Designing a minibinder against a BamE domain protein

The binder covers a stretch of β-strands, flanked by a short helix and a loop, on an outer membrane protein assembly factor BamE domain-containing protein from Oxalobacteraceae. This surface mixes aromatic and aliphatic side chains with charged ones. All structures and binding effects here are computed, and none should be taken as an experimental result.

Target sequence: MKNFLRAVSGFVCGLLMFGCNGRAIEDFGLEKLIKGVSSEADVRSAMGEPETVRDEENGARTLEYPKGPSGHRTFMINLDAQGVFQAYTQVLTPENFATIEAGMSRDQVRRKLGKPRTVVKFGLKNEEVWDWRYLEGPVTERFFNVHFDIDSGKVTRTSVSDPVMG

Starting binder, 80 residues: SERERRRRQAYREMKVIAEIHGAPDMKDALQRELGRPFEDLSDEELDLLYEVFSEFVFDRLGPPTPESIIREFRRRLRAQ

Modelled complex:
């Protein structure tokens, strides 16, 4: 336990530092998956029922696993045309947020970031805002916001907000 | 009336912004800092408060605290 606590101290920060290669307890199902070997049934056994299953070109599939609304991560699991596990990605990262561009549709954003935490319309601004909770660094909670024009359904901008302190 | 609906919508949207960012008591805190209820604001003042509050939260104009938000609100009122 003592050696585990020292390693866990660095490890507790590690999922969000990315350099710890997903060794956190909540990633336990992911550690069971073997690229080129695990089937979709194995993925569902390890990870549970996906939020969404998306059929891709050439028969590939993506299984979405959000940990929200309280969690800070969403995993996308990719299966090839034979239903074999190829990769997983944690999509709620600053690097991925930077790929969200003005003009993207709701579906394009949904495919990139998965299920939002909240979807709220602000009629006075004529916009719909989707948010995701994420951690920047080891402990800093933030919200990534995607602003859509209500009429066009297209991204107008993105923003980052902090928890509001009243 | 359309005026009343617009005012209720501004209030509702500020409340939602505060709640989804973890500050359910922000309305009371802003009114206390302002020194009067939102009902006493003119339409133009309410619109400005909504704009300033939204900018502090979504554009990170400064710390999203009652004091900083009301200070900027008053600054803009004076500047017209």
């Amino acid at each position: 336990m003592k050696n585990f606590l020292r390693a866990v101290s660095g490890f507790v920060c590690g999922l969000l530092m990315f350099g710890c290669n997903g060794r956190a307890i909540e990633d336990f199902g992911l550690e069971k998956l073997i690229k080129g070997v695990s089937s979709e049934a194995d993925v569902r056994s390890a990870m549970g029922e996906p939020e969404t299953v998306r059929d891709e070109e050439n028969g590939a599939r993506t299984l979405e696993y959000p940990k929200g609304p309280s969690g800070h991560r969403t995993f996308m699991i990719n299966l090839d045309a034979q239903g074999v596990f190829q990769a997983y990605t944690q999509v709620l990262t600053p690097e991925n947020f930077a790929t969200i561009e003005a003009g993207m549709s709701r579906d394009q954003v949904r495919r990139k970031l998965g299920k939002p935490r909240t979807v709220v319309k602000f009629g006075l601004k004529n916009e719909e805002v989707w948010d995701w909770r994420y951690l920047e660094g080891p402990v800093t909670e933030r919200f990534f916001n995607v602003h859509f024009d209500i009429d066009s359904g297209k991204v107008t901008r993105t923003s980052v907000s902090d928890p509001v302190m009243g | 009336s359309e005026r009343e609906r617009r005012r209720r919508q501004a209030y509702r949207e500020m409340k939602v912004i505060a709640e989804i960012h973890g500050a359910p008591d922000m309305k009371d805190a802003l009114q206390r800092e302002l020194g009067r209820p939102f009902e006493d604001l003119s339409d133009e003042e309410l619109d400005l408060l909504y704009e300033v509050f939204s900018e502090f939260v979504f554009d990170r104009l400064g710390p999203p605290t009652p004091e900083s938000i009301i200070r900027e609100f008053r600054r803009r009122l004076r500047a017209q």

Substitutions are always in the binder. Each mutant is built on and compared with the working design, the best so far, which is initially the starting binder.

1. Weaker or stronger: the binder with I17Q and Y50L? Prediction: Much weaker. In helix 1, I17 rests against target F122, while Y50 in helix 3 lies against target L124 and K125. The mutant cannot be placed reliably. Added polarity at 17 or lost bulk at 50 could be responsible.

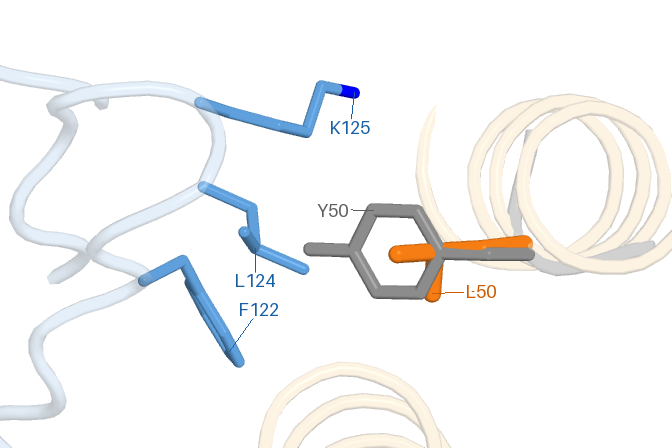
Y50L near target F122, L124 and K125, with the old side chain gray, the new one orange and target residues blue. Here and below, any dashes link polar atoms that lie close in one sampled model; the text counts only contacts that most of the models share.

2. Is the E13R, R60H mutant worth synthesizing for tighter binding? Prediction: No, it probably binds far worse. E13 in helix 1 touches target F122 and L124 and hydrogen-bonds to the backbone of G123 and L124. Loop residue R60 forms a salt bridge with target D162. Both interactions are at risk, and no dependable binding arrangement emerges.

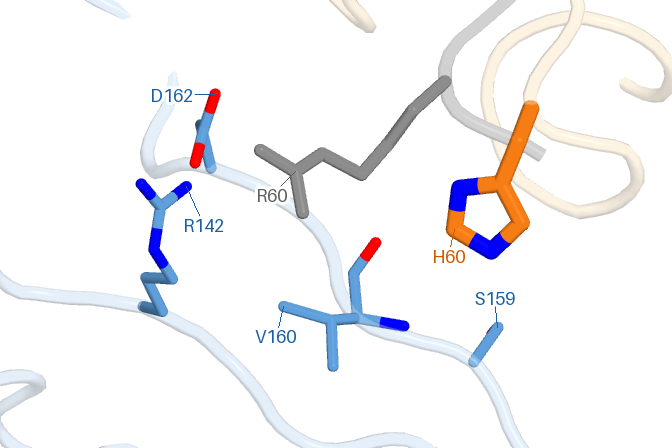
R60H with target R142, V160 and D162.

3. Does I17P weaken or strengthen the binder's grip? Prediction: Weakens it greatly. The contact with target F122 gives way to an uncertain placement. Proline lacks the backbone NH a helix needs, so it may distort helix 1 besides removing isoleucine's hydrophobic reach.

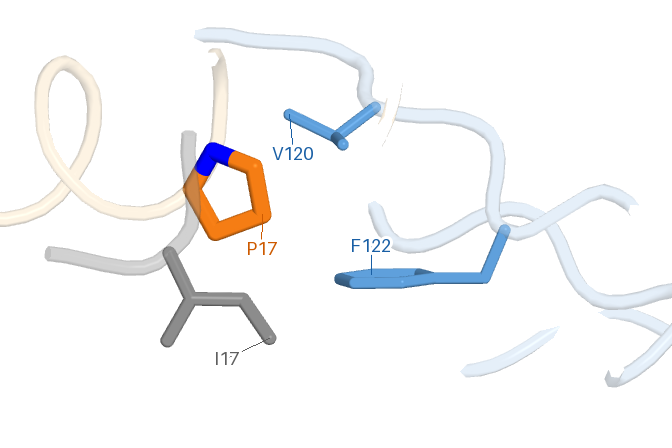
I17P beside target V120 and F122.

4. Is the E13H, Y50D mutant better, worse or the same for binding? Prediction: Far worse. Both original residues touch target L124, and the mutant finds no convincing fit. Histidine may miss the backbone bonds of E13, and aspartate puts a charge where a ring covered leucine.

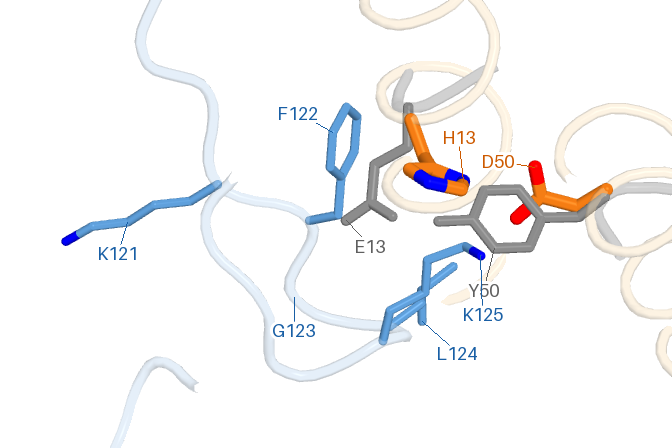
E13H and Y50D, laid onto the earlier pose, with target F122 through K125.

5. Weaker or stronger: the binder with E13F, Y50M and V57I? Prediction: Much weaker. The original residues meet target F122 through K125 and, for V57 in helix 3, target V164. The new contacts are unresolved. All the replacements are hydrophobic, but phenylalanine cannot supply glutamate's hydrogen bonds, which is one possible cause.

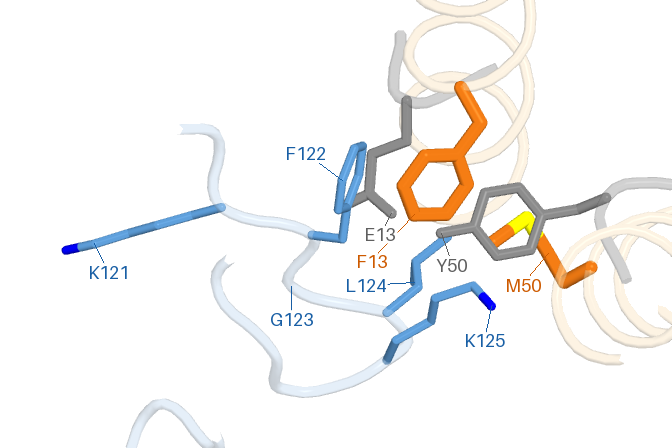
E13F and Y50M, laid onto the earlier pose, with target F122, L124 and K125.

6. Is the R6L, E13D mutant worth making for tighter binding? Prediction: No, expect far worse binding. Binder R6 and E13 both lean on target L124 from helix 1, and the mutant has no trustworthy placement. Aspartate keeps the charge with less reach, though R6L may share the blame.

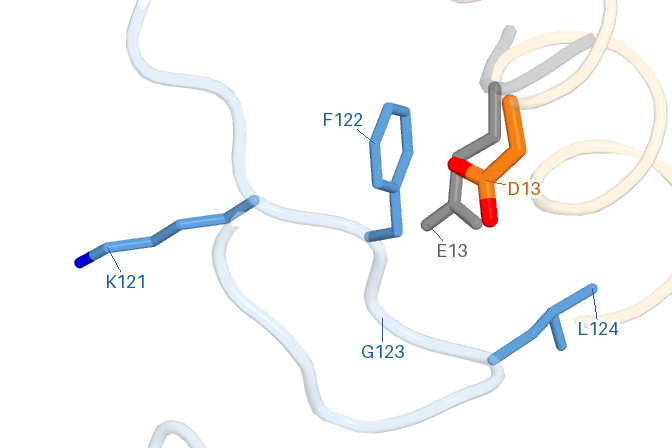
E13D near target F122, G123 and L124.

7. Do D59W and P66D weaken or strengthen the grip? Prediction: They weaken it. D59 in helix 3 gives up a salt bridge to target R157, and W59 settles against target S161 and D162. Position 66 in helix 4 loses its faint touch on target M165 and G166. The binder shifts: Y50 and E51 gain contacts, but E13 leaves target L124 and V16 leaves target V120, apparently a poor trade.

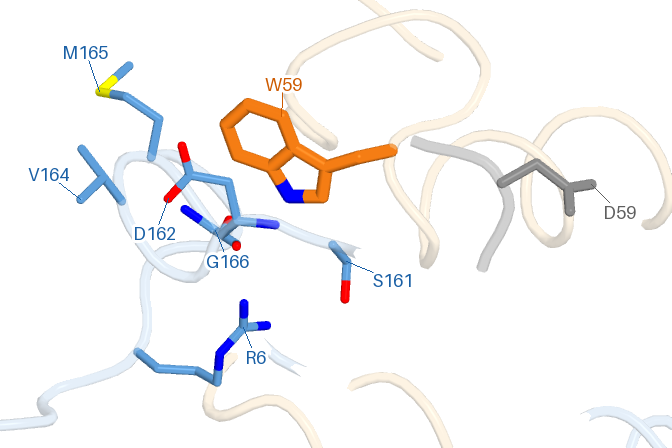
D59W with target S161, D162 and V164, the old binder laid onto the new pose.

8. Is the E13K mutant better, worse or the same for binding? Prediction: Far worse. This substitution alone leaves the binder without a reliable position. Glutamate can accept hydrogen bonds from the backbone at target G123 and L124, whereas lysine's side chain only donates them, so an anchor is probably lost.

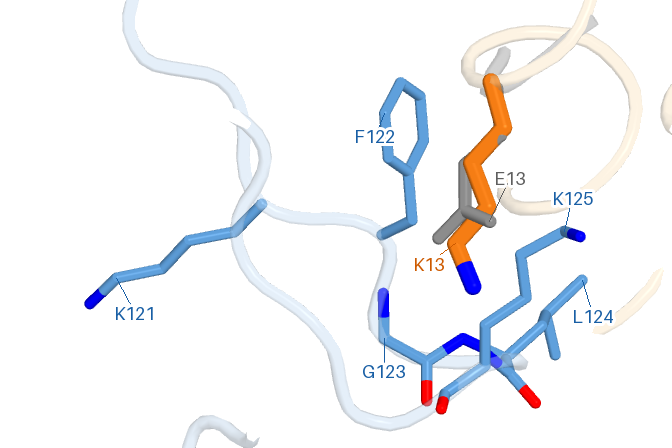
E13K, laid onto the earlier pose, with target F122, G123 and L124.

9. Weaker or stronger: the binder with H21F? Prediction: Stronger. H21 in helix 1 touches target F143 and V164 and hydrogen-bonds to S161. F21 drops that bond but contacts all of them plus target D131, keeping the backbone bond to V164. Although V57 loses touch with target V164, a nonpolar ring seems to suit this site. H21F enters the working design.

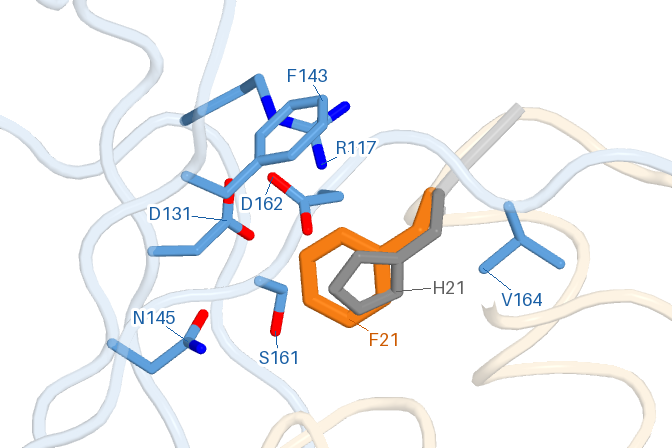
H21F among target D131, F143, S161 and V164.

10. Is the I20L, Y50E, R60L mutant worth synthesizing for tighter binding? Prediction: No, it likely binds far worse. I20 in helix 1 touches target V120 and bonds through its backbone to target R117. The other substitutions remove a ring beside target L124 and the bridge to target D162. With no clear fit, the cause cannot be assigned.

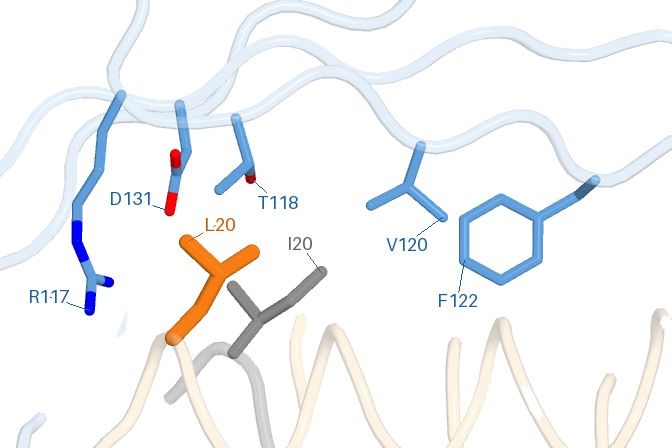
I20L near target R117, T118 and V120.

11. Does R60L alone weaken or strengthen the grip? Prediction: Weakens it greatly. Leucine keeps contact with target V160, adds S161 and removes the like charge near target R142, but cannot bridge to D162. Despite gains elsewhere, E13 also loses target L124 and V16 loses target V120. The salt bridge seems to outweigh any repulsion.

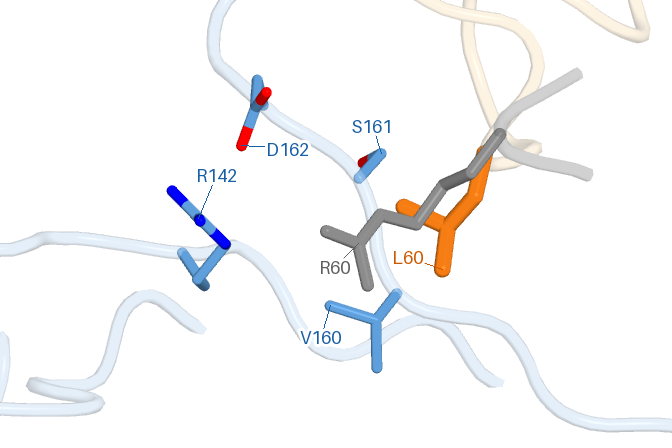
R60L with target R142, V160, S161 and D162.

12. Is the R36I, V57F mutant better, worse or the same for binding? Prediction: Better. F57 keeps a backbone bond to target S161 and reaches V164, and F58 gains a backbone bond to target S159. F21 loses target D131 and V164 side-chain contacts, and P64 its bond to target M165. Loop position 36 makes no steady contact either way, so the new ring is the likelier, though unisolated, cause. Both substitutions are kept.

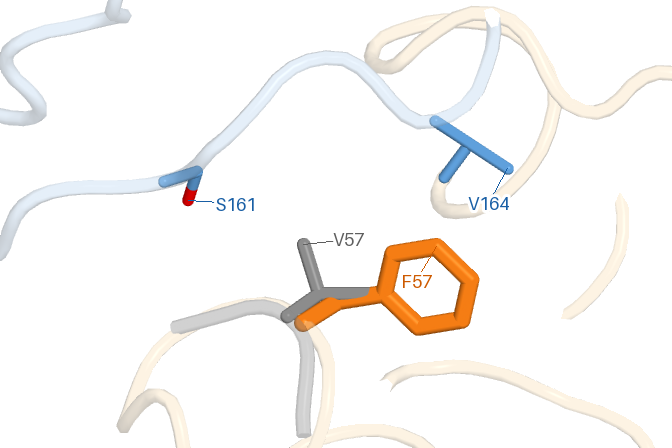
V57F beside target S161 and V164.

13. Weaker or stronger: the binder with K15R? Prediction: Neither. This helix 1 position keeps its charge and has no lasting target contact in either form. I20 slips from target V120 with little apparent cost. The working design retains K15.

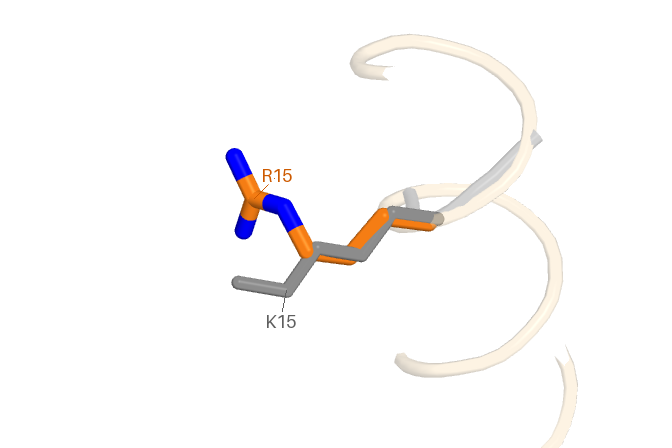
K15R, with no target residue close enough to draw.

14. Is the E13D, R60Y mutant worth making for tighter binding? Prediction: No, it probably binds far worse. D13 keeps the backbone bonds to target G123 and L124 but no longer nestles against L124. Y60 replaces the salt bridge to target D162 with a hydrogen bond. S54 and F58 also lose bonds to target K125 and S159, respectively. Either substitution could be the costly one.

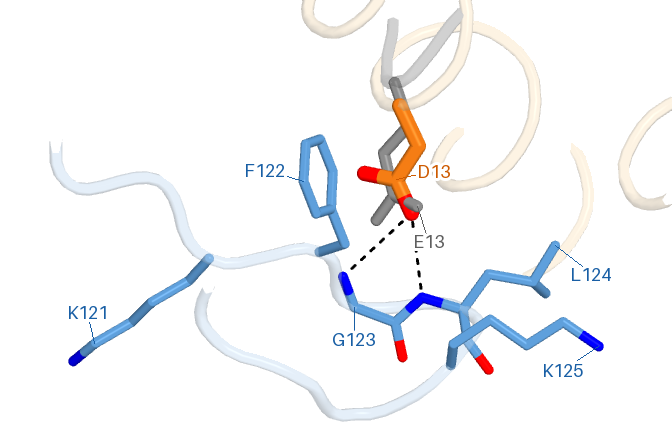
E13D with target F122, G123 and L124.

15. Does A23L weaken or strengthen the grip? Prediction: Weakens it. This loop position touches target V164 as either alanine or leucine, so the contacts do not explain the loss. Space may simply be tight.

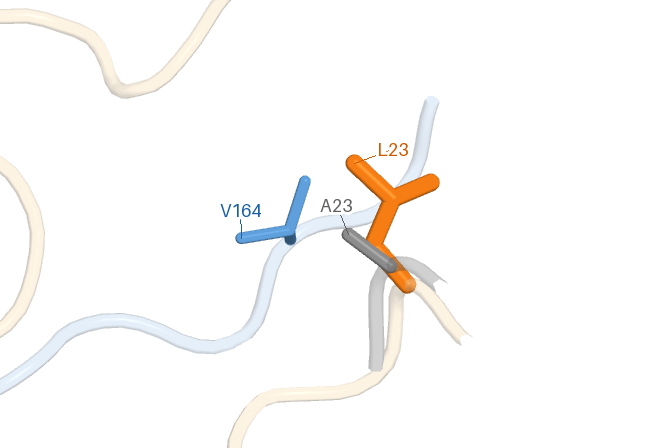
A23L next to target V164.

16. Is the K27E, S54R, G62E mutant better, worse or the same for binding? Prediction: Better. In helix 3, S54 hydrogen-bonds to target K125. R54 instead lies along it and forms a salt bridge with target E127, despite nearby R157, while E51 gains a bridge to target K125. These pairings plausibly help, though helix 2 position 27 and loop position 62, both without steady contacts, could contribute indirectly. All three are carried forward.

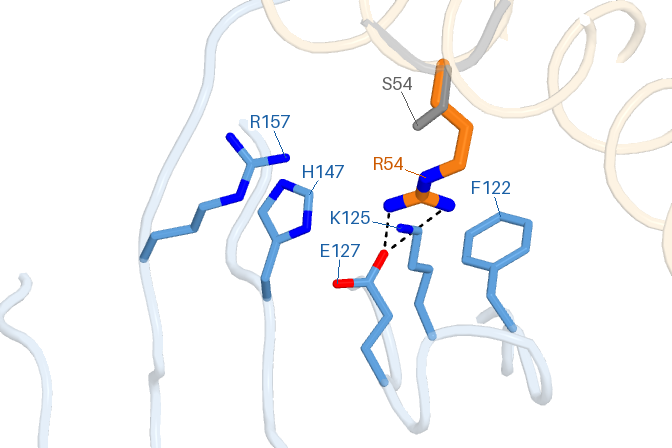
S54R among target K125, E127 and R157.

17. Weaker or stronger: the binder with E51Q and R54Y? Prediction: Neither. Q51 in helix 3 exchanges the salt bridge to target K125 for a hydrogen bond. Y54 exchanges its bridge for hydrogen bonds to target E127, H147 and R157, and F58 gains target V129. Neutral polar contacts seem to compensate, and the working design stands.

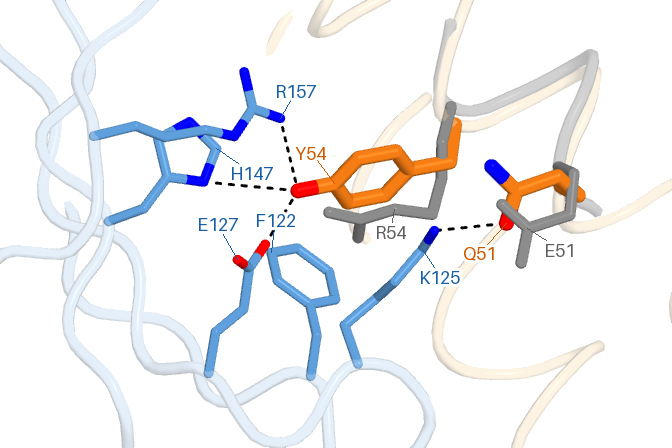
R54Y and E51Q with target K125, E127, H147 and R157.

18. Is the E13R, E51K, R54Y mutant worth synthesizing for tighter binding? Prediction: No, expect far worse binding. Its placement is unreliable. Y54 is tolerated alongside Q51, so suspicion falls on the charge reversals: R13 cannot accept the bonds from the target backbone, and K51 would face target K125.

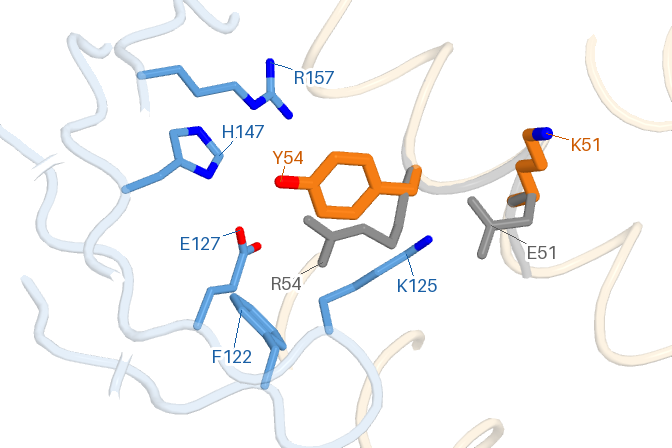
R54Y and E51K, laid onto the earlier pose, with target K125, E127 and R157.

The best design is mutant 16, carrying H21F, K27E, R36I, S54R, V57F and G62E. It is predicted to bind far better than the start, with a confidently modelled interface.

Final binder: SERERRRRQAYREMKVIAEIFGAPDMEDALQRELGIPFEDLSDEELDLLYEVFREFFFDRLEPPTPESIIREFRRRLRAQ

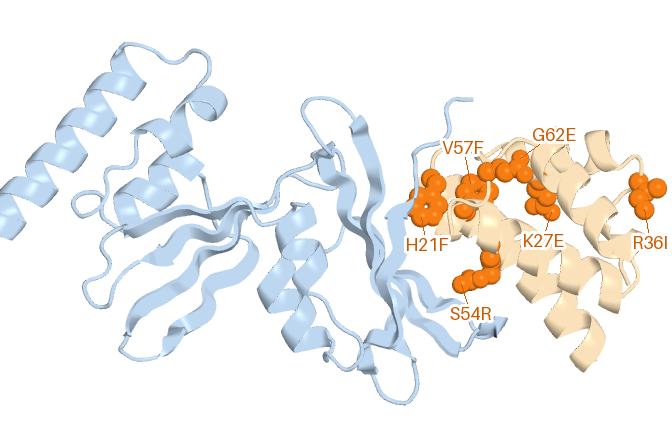
The final complex, with the target pale blue, the binder pale orange and side chains that differ from the start as orange spheres.

What does this target want from a binder? The predictions favor glutamate at binder position 13, bonded to the backbone of target G123 and L124, and arginine at 60, paired with target D162. They favor hydrophobic cover from I17 and F58 at target F122, F21 at target F143, and a small A23 at target V164. Keeping Y50 at target L124 and D59 at target R157, and adopting F57 at target V164, is also favored, though that evidence comes from combined substitutions. Near target K125 and E127, either the charged E51 and R54 or the neutral Q51 and Y54 will serve.

The predictions argue against proline at 17, leucine at 23, positive charge at 13, and giving up the salt bridge at 60 for hydrophobic contact.